# Side-chain swaps in a minibinder against a DUF4911 protein

Proline is the most distinctive residue of this site on the DUF4911 domain-containing protein from Desulfovibrio. It recurs among arginines and lysines along a long loop that leads into the target's strands and helices.

Target sequence: MPKAKSPATMPPSLRKRRKPAPALPQPYRSASLLVRIAPENTGLFRFLLEAYDHVAYFTVLEHKTALLRVIFSPHREDETRRALAQMAQSLPLAVEEWP

Starting binder, 87 residues in three helices: MSEEERRLEREFDRLADRVAALYREVLREADPDNDDDFGILKLINYSYQFLYEIEDPAEAVRAAREALAGLQRKVREWRERRARAAQ

Here is the predicted structure of the unmutated complex.
């Protein structure tokens, strides 16, 4: 195979006059799921979720019924859903779509 | 590079900086989890990126002026929508 020359061999003076756009700060956008568990299992849920490399966190929407909002980065949605499915092997939990 | 080209580059930088400043204003006000707010941020960011793809300096300045004016109008309209929603 012939040895390919990289784009870096092109003289800098032949590049376009336009400089790359300066970076703009990107907004953080989260995704959510609803999770229902028995209220006595909230501690176990937190303990298990913490084992998944900070894939998600949660807040309690209603304490008496343990309705939880699970919050995660949108590009980690599949990871989060898999973690919840694995956790369901250790405790009863129901996943619902965030409205 | 000609003196006219240097002037156009400075004017472009000035206008592009104003677009970036507008983006930062909106970013401070917006809730990124609100779809309308996120949409305005994307619009400004895409417009900003597009301006840097224009090779001809005069064309880039004209595009930057038009973009800034249009984005200022969109941000004004966005702020009005947010104010009504807060009633």
């Amino acid at each position: 195979m012939p040895k390919a020359k990289s784009p870096a061999t092109m003289p800098p003076s032949l590049r376009k006059r336009r400089k790359p756009a300066p970076a703009l700060p990107q907004p953080y956008r989260s995704a959510s799921l609803l999770v229902r568990i028995a209220p006595e299992n909230t501690g176990l849920f937190r303990f298990l979720l913490e084992a998944y490399d900070h894939v998600a966190y949660f807040t309690v929407l209603e304490h008496k019924t343990a309705l939880l909002r699970v919050i995660f980065s949108p590009h980690r949605e599949d990871e989060t859903r898999r973690a919840l499915a694995q956790m369901a092997q250790s405790l009863p939990l129901a996943v619902e779509e965030w409205p | 590079m000609s003196e006219e080209e240097r002037r156009l580059e400075r004017e472009f930088d000035r206008l592009a900086d104003r677009v970036a400043a507008l983006y930062r204003e909106v970013l401070r006000e917006a809730d990124p989890d609100n779809d309308d707010d996120f949409g305005i941020l994307k619009l400004i960011n895409y417009s900003y990126q597009f301006l840097y793809e224009i090779e001809d300096p005069a064309e880039a300045v004209r595009a930057a002026r038009e973009a800034l004016a249009g984005l200022q109008r969109k941000v004004r309209e966005w702020r009005e929508r947010r104010a009504r929603a807060a009633q």

All structures and outcomes here are computed, not measured: each complex is predicted and then judged at its interface.

At the start, the binder's first two helices lie along the target's long loop, while binder Glu9 and Asp13 form salt bridges to the target's Arg17–Lys19 stretch. Every swap is in the binder, and each candidate is made from and compared with the baseline, the best design so far.

1. What does Leu27→Ala do in the first helix? It is expected to reduce affinity. The leucine rests against target Pro25 and Pro27, whereas the alanine candidate cannot be placed reliably on the target. A methyl group is probably too short to cover those proline rings.

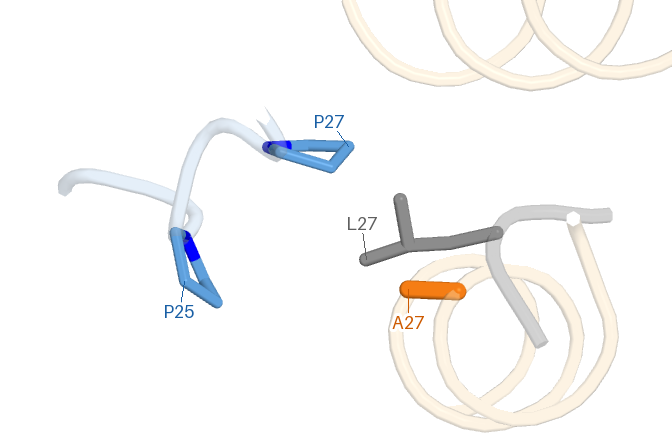
Leu27→Ala beside target Pro25 and Pro27, with the old side chain in gray, the new one in orange and target residues in blue. Only one of the repeated predictions is pictured each time, with dashes for its possible hydrogen bonds; the text follows the consensus of the predictions, so the two can differ.

2. How does Ile54→Gln fare in the loop after the second helix? It ranks about the same and is not kept. Either side chain only grazes target Arg18, which suggests that polarity matters little here.

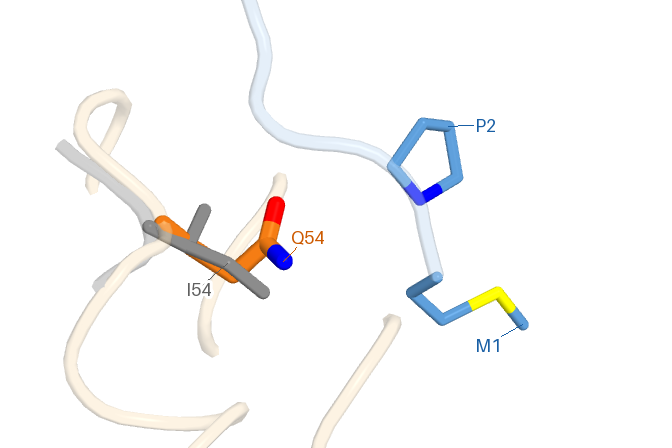
Ile54→Gln with target Pro2 and Met1, the old binder overlaid on the new pose.

3. What follows from Phe38→Asp in the second helix? The candidate underperforms in silico. The phenyl ring lies against target Pro27 and Arg29, and with aspartate the binding arrangement becomes uncertain. An acid could in principle pair with the arginine, but that apparently cannot replace a broad nonpolar face.

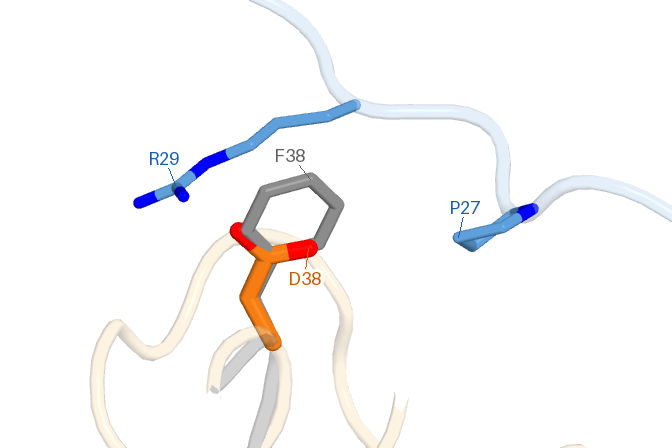
Phe38→Asp overlaid on the earlier pose, near target Pro27 and Arg29.

4. What happens when Phe50→Asp in the second helix accompanies Asp56→Glu in the following loop? The candidate is predicted to bind much more tightly and becomes the baseline. Phe50 has no stable partner, but Asp50 forms a salt bridge with Arg46 on a target helix. The binder shifts, bringing its Phe38 onto target Ala56 and Tyr57 and moving its Pro32 backbone hydrogen bond from target Arg29 to Ser73. Position 56 makes no lasting contact in either form, so the salt bridge is the likelier cause, though this pair of swaps cannot establish that.

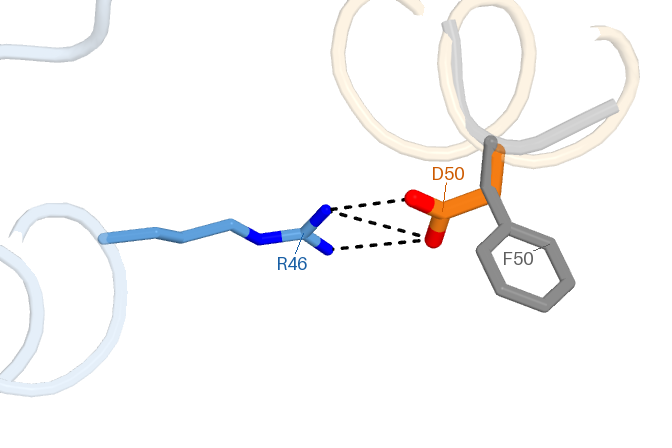
Phe50→Asp beside target Arg46, the old binder overlaid on the new pose.

5. How does Leu27→Ser affect this baseline? The candidate ranks far lower. Leucine still covers target Pro25 and Pro27, and serine leaves the model without a dependable complex. A small polar group seems poorly suited to these nonpolar rings.

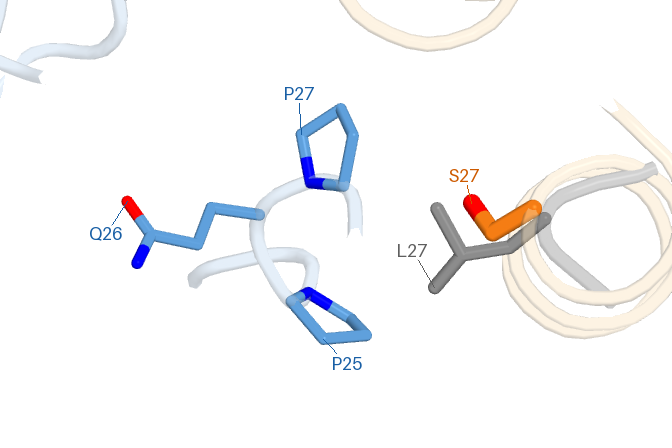
Leu27→Ser overlaid on the earlier pose, near target Pro25, Gln26 and Pro27.

6. What does Tyr46→Gln do in the second helix? It is expected to reduce affinity sharply. The tyrosine nestles among target Arg46, Glu50, Tyr57 and Phe58 and hydrogen-bonds to the Phe58 backbone. Glutamine holds none of these contacts, and the binder moves, pulling its Phe38 off target Ala56 and Tyr57. The ability to hydrogen-bond is apparently not enough.

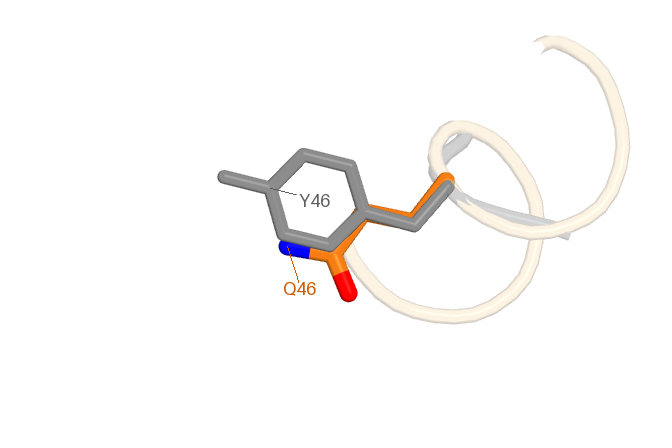
Tyr46→Gln, the old binder overlaid on the new pose, with no target residue close enough to draw.

7. What comes of Tyr46→His together with the loop swap Glu55→Asp? The pair underperforms badly in silico. Histidine retains none of the tyrosine's contacts, and the binder again shifts away from target Ala56 and Tyr57. Either acid at position 55 only brushes the target's basic stretch, so suspicion falls on the histidine.

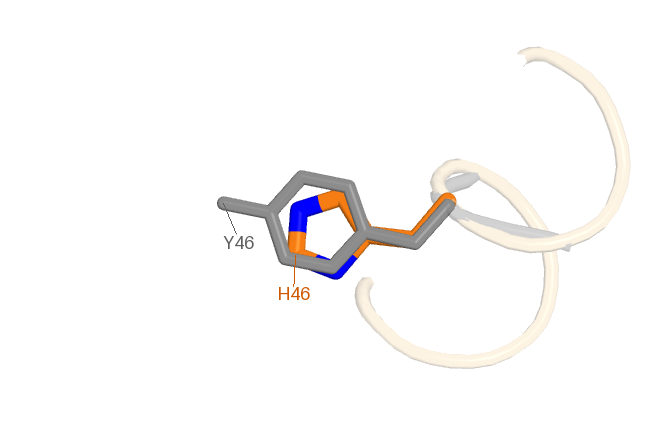
Tyr46→His, the old binder overlaid on the new pose, with no target residue within drawing range.

8. What does Glu55→Asp do alone? It is expected to enhance affinity and is carried forward, which points to histidine as the previous candidate's problem. Glutamate skims target Arg15 and Arg18, while aspartate skims target Lys16 and Arg17. Such faint contacts do not explain the gain.

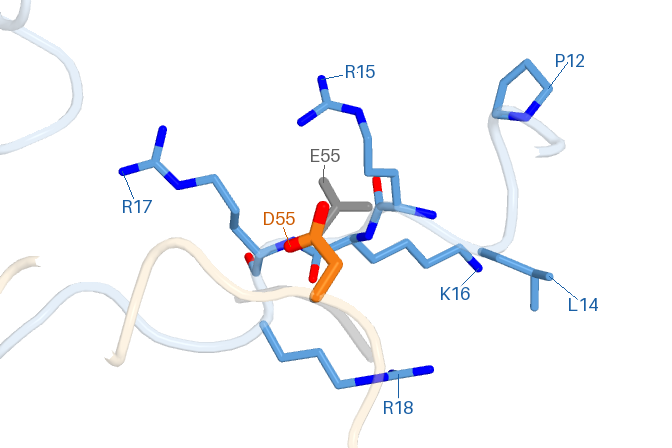
Glu55→Asp beside target Arg15, Lys16, Arg17 and Arg18.

9. How does Leu27→Ala fare on the updated baseline? The candidate is predicted to bind far more weakly. Without the leucine against target Pro25 and Pro27, no trustworthy placement emerges. The contacts gained around target Arg46 do not seem to make this patch dispensable.

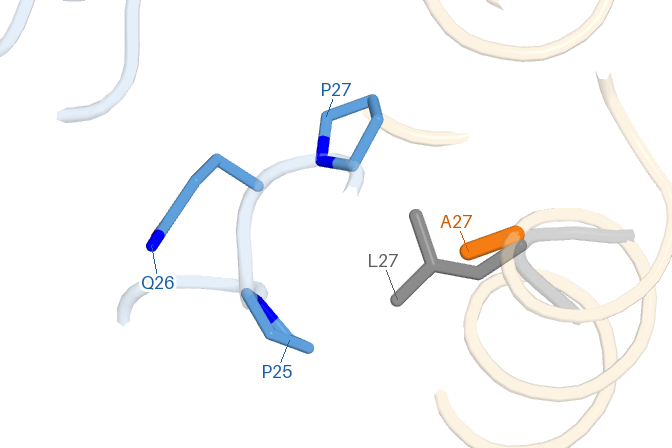
Leu27→Ala overlaid on the earlier pose, with target Pro25, Gln26 and Pro27.

10. What is the effect of Pro32→Val in the loop between the first two helices? The candidate strongly outperforms the baseline in silico and replaces it. Proline touches target Pro27 and makes a backbone hydrogen bond to target Ser73, whereas valine fits against target Pro27, Ser30 and Ser73. Binder Asp33 now hydrogen-bonds to that Ser73, although binder Asp13 loses its salt bridge to target Lys19. A branched side chain on a less constrained backbone may let the loop settle more closely.

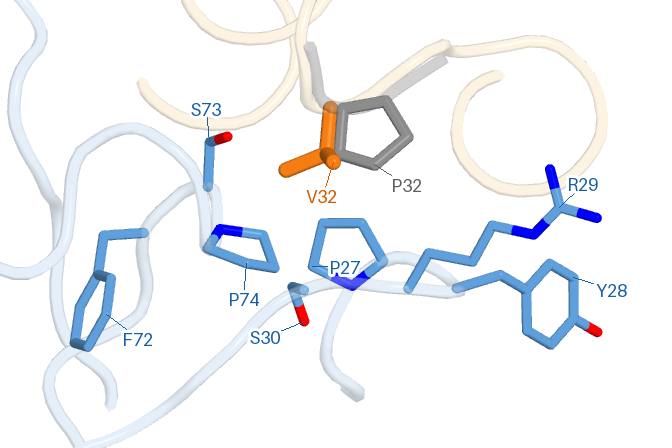
Pro32→Val among target residues including Pro27, Ser30 and Ser73.

11. Where does Tyr46→Trp rank when combined with Glu59→Leu in the third helix? It ranks far lower. Tryptophan loses the tyrosine's hold on target Arg46, Tyr57 and Phe58, the binder shifts, and its Tyr23 gives up a hydrogen bond to target Tyr57. Position 59 has no regular partner before or after. The larger ring may not fit, though its effect is not isolated.

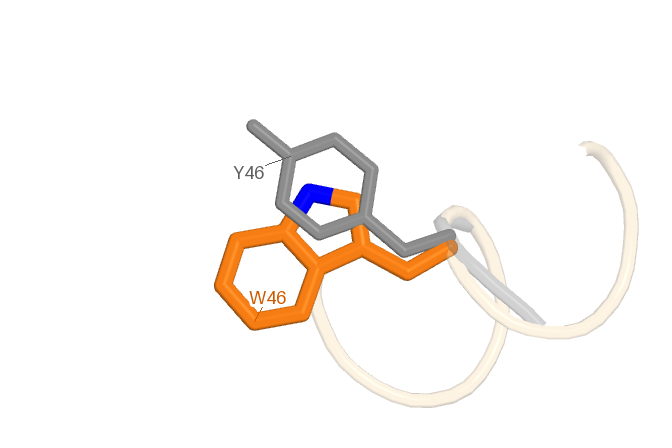
Tyr46→Trp, the old binder overlaid on the new pose, with no target residue near enough to show.

12. What does Asp50→Glu change? It is expected to reduce affinity greatly. The salt bridge to target Arg46 survives, and binder Gln49 and Glu53 also engage that arginine. However, binder Leu41 leaves target Tyr57, and binder Asn45 loses its hydrogen bond to the target's Phe58 backbone. The extra methylene may preserve the charge pair at the expense of the neighboring fit.

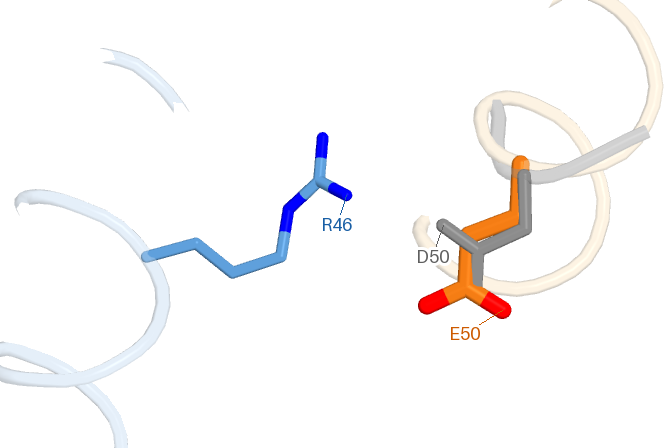
Asp50→Glu beside target Arg46.

13. How does Tyr46→His fare alongside Arg84→Ala in the third helix? The candidate is predicted to bind much more weakly. This time histidine stays against target Arg46, Tyr57 and Phe58, but trades the hydrogen bond to the Phe58 backbone for bonds to target Arg46 and Glu50. Neither residue at position 84 engages the target. The particular bond to the strand may matter, although the alanine could share the blame.

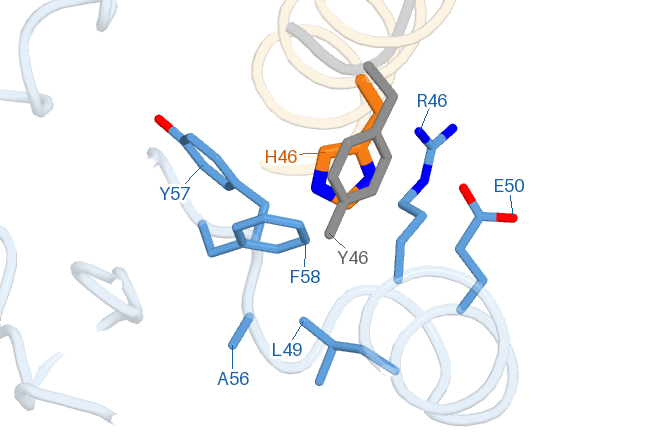
Tyr46→His among target residues including Arg46, Glu50, Tyr57 and Phe58.

14. What does Pro57→Asp do at the start of the third helix? Predicted affinity is essentially unchanged, and the baseline stays. A glancing contact with target Arg18 becomes a salt bridge. On a loop that is probably exposed, the pairing may barely repay the cost of shedding water.

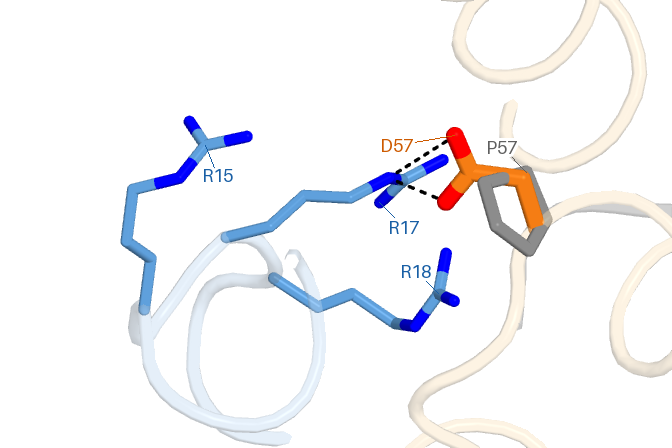
Pro57→Asp near target Arg15, Arg17 and Arg18.

15. How does Ile54→Gln behave in the present baseline? It ranks about level and is set aside. The backbone hydrogen bond from position 54 to target Arg18 fades to a light touch, while binder Glu9 and Asp13 gain salt bridges to target Arg18 and Lys19. These changes may offset one another.

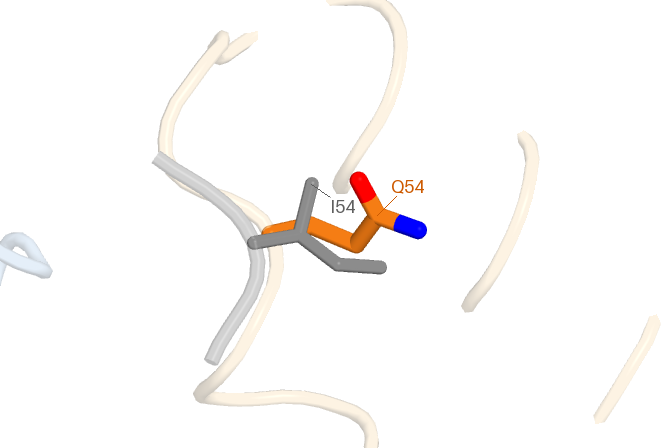
Ile54→Gln, with no target residue close enough to draw.

16. What results from Tyr46→Leu? The candidate underperforms in silico by a wide margin. Leucine keeps none of the contacts with target Arg46, Tyr57 and Phe58, and binder Lys42 loses its hydrogen bond to target His54. Nonpolar bulk appears no substitute for a flat ring tipped with a hydroxyl.

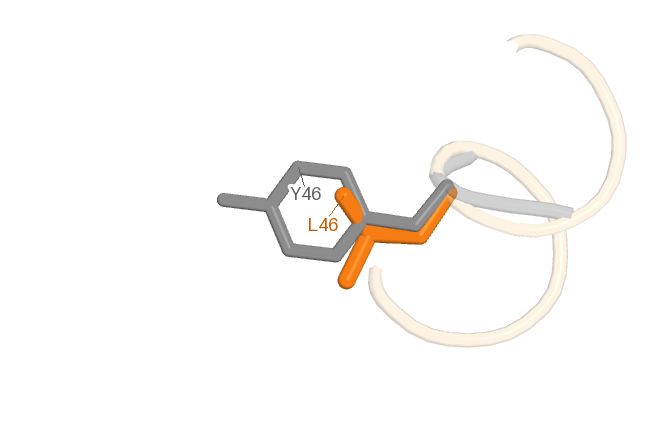
Tyr46→Leu, the old binder overlaid on the new pose, with no target residue within drawing range.

17. What do Arg24→Phe in the first helix and Lys42→Tyr in the second do together? They leave predicted binding about the same and are not kept. Phenylalanine leans on target Pro25 as arginine does. Lysine hydrogen-bonds to target His54 and touches target Tyr57, whereas tyrosine lies against both and against target Ala56. Broader packing may balance the lost bond, but the two swaps are not separated.

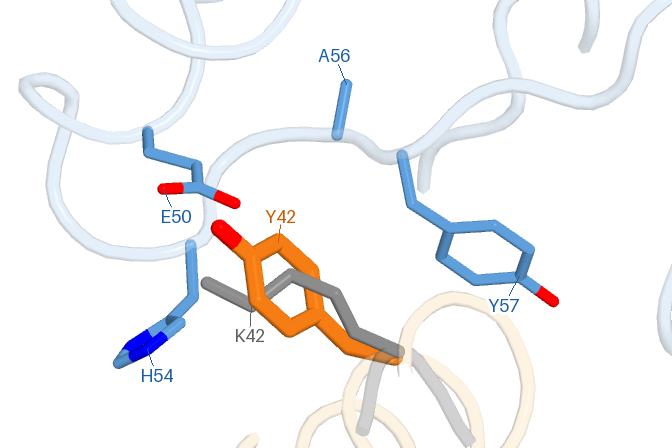
Lys42→Tyr beside target Glu50, His54, Ala56 and Tyr57.

18. How does the loop swap Glu56→Tyr compare? It roughly ties the baseline in silico, so glutamate remains. Glutamate scarcely reaches target Arg18, while tyrosine meets target Met10, Leu14 and Arg15. That segment may be too mobile for added packing to count for much.

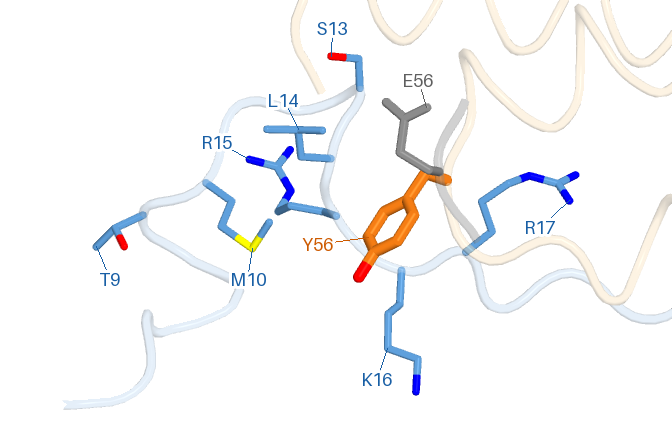
Glu56→Tyr near target residues including Met10, Leu14 and Arg15.

19. What does Asp50→Gln do? The candidate is predicted to bind far more weakly. The neutral amide loses the salt bridge to target Arg46, the binder shifts, and its Tyr23 no longer hydrogen-bonds to target Tyr57. Taken with the phenylalanine and glutamate results, this suggests that both negative charge and short reach matter.

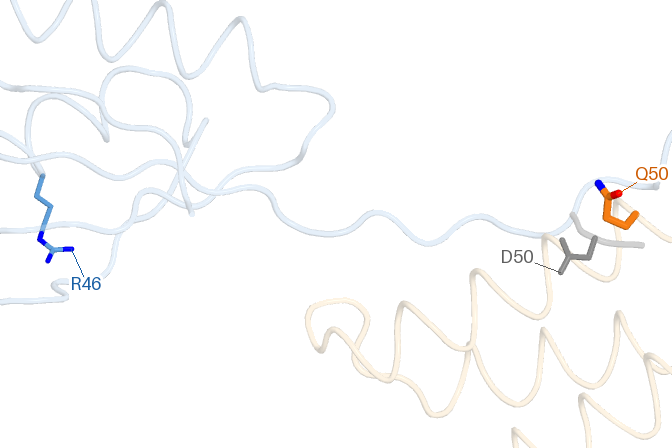
Asp50→Gln beside target Arg46, the old binder overlaid on the new pose.

The best design overall is candidate 10, which carries Pro32→Val, Phe50→Asp, Glu55→Asp and Asp56→Glu. It ranks far higher than the start, and its interface is predicted with confidence.

Final sequence: MSEEERRLEREFDRLADRVAALYREVLREADVDNDDDFGILKLINYSYQDLYEIDEPAEAVRAAREALAGLQRKVREWRERRARAAQ

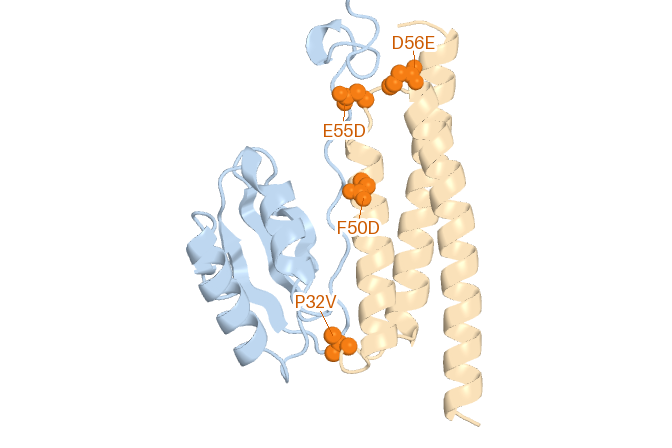
The final complex, with the target in pale blue, the binder in pale orange and side chains that differ from the start as orange spheres.

The predictions favor a binder that follows the target's proline-rich loop and also grips the strand bearing target Tyr57 and Phe58. On the loop, they favor binder Leu27 over target Pro25 and Pro27, and a valine at binder position 32 against target Pro27, Ser30 and Ser73. Around the strand, they favor binder Tyr46, with its ring packing and its bond to the target's Phe58 backbone, and the short acid Asp50 facing target Arg46. Binder Phe38 supplies a broad nonpolar face. Binder Tyr23, Asn45, Tyr48 and Tyr52 also line the interface, though no candidate tests them.

The same predictions argue against small side chains at binder position 27, aspartate at 38, any of the tested replacements for Tyr46, and a longer or neutral residue at 50. Near the target's basic stretch, they prefer aspartate to glutamate at binder position 55, but an added salt bridge or aromatic contact there brings no clear gain.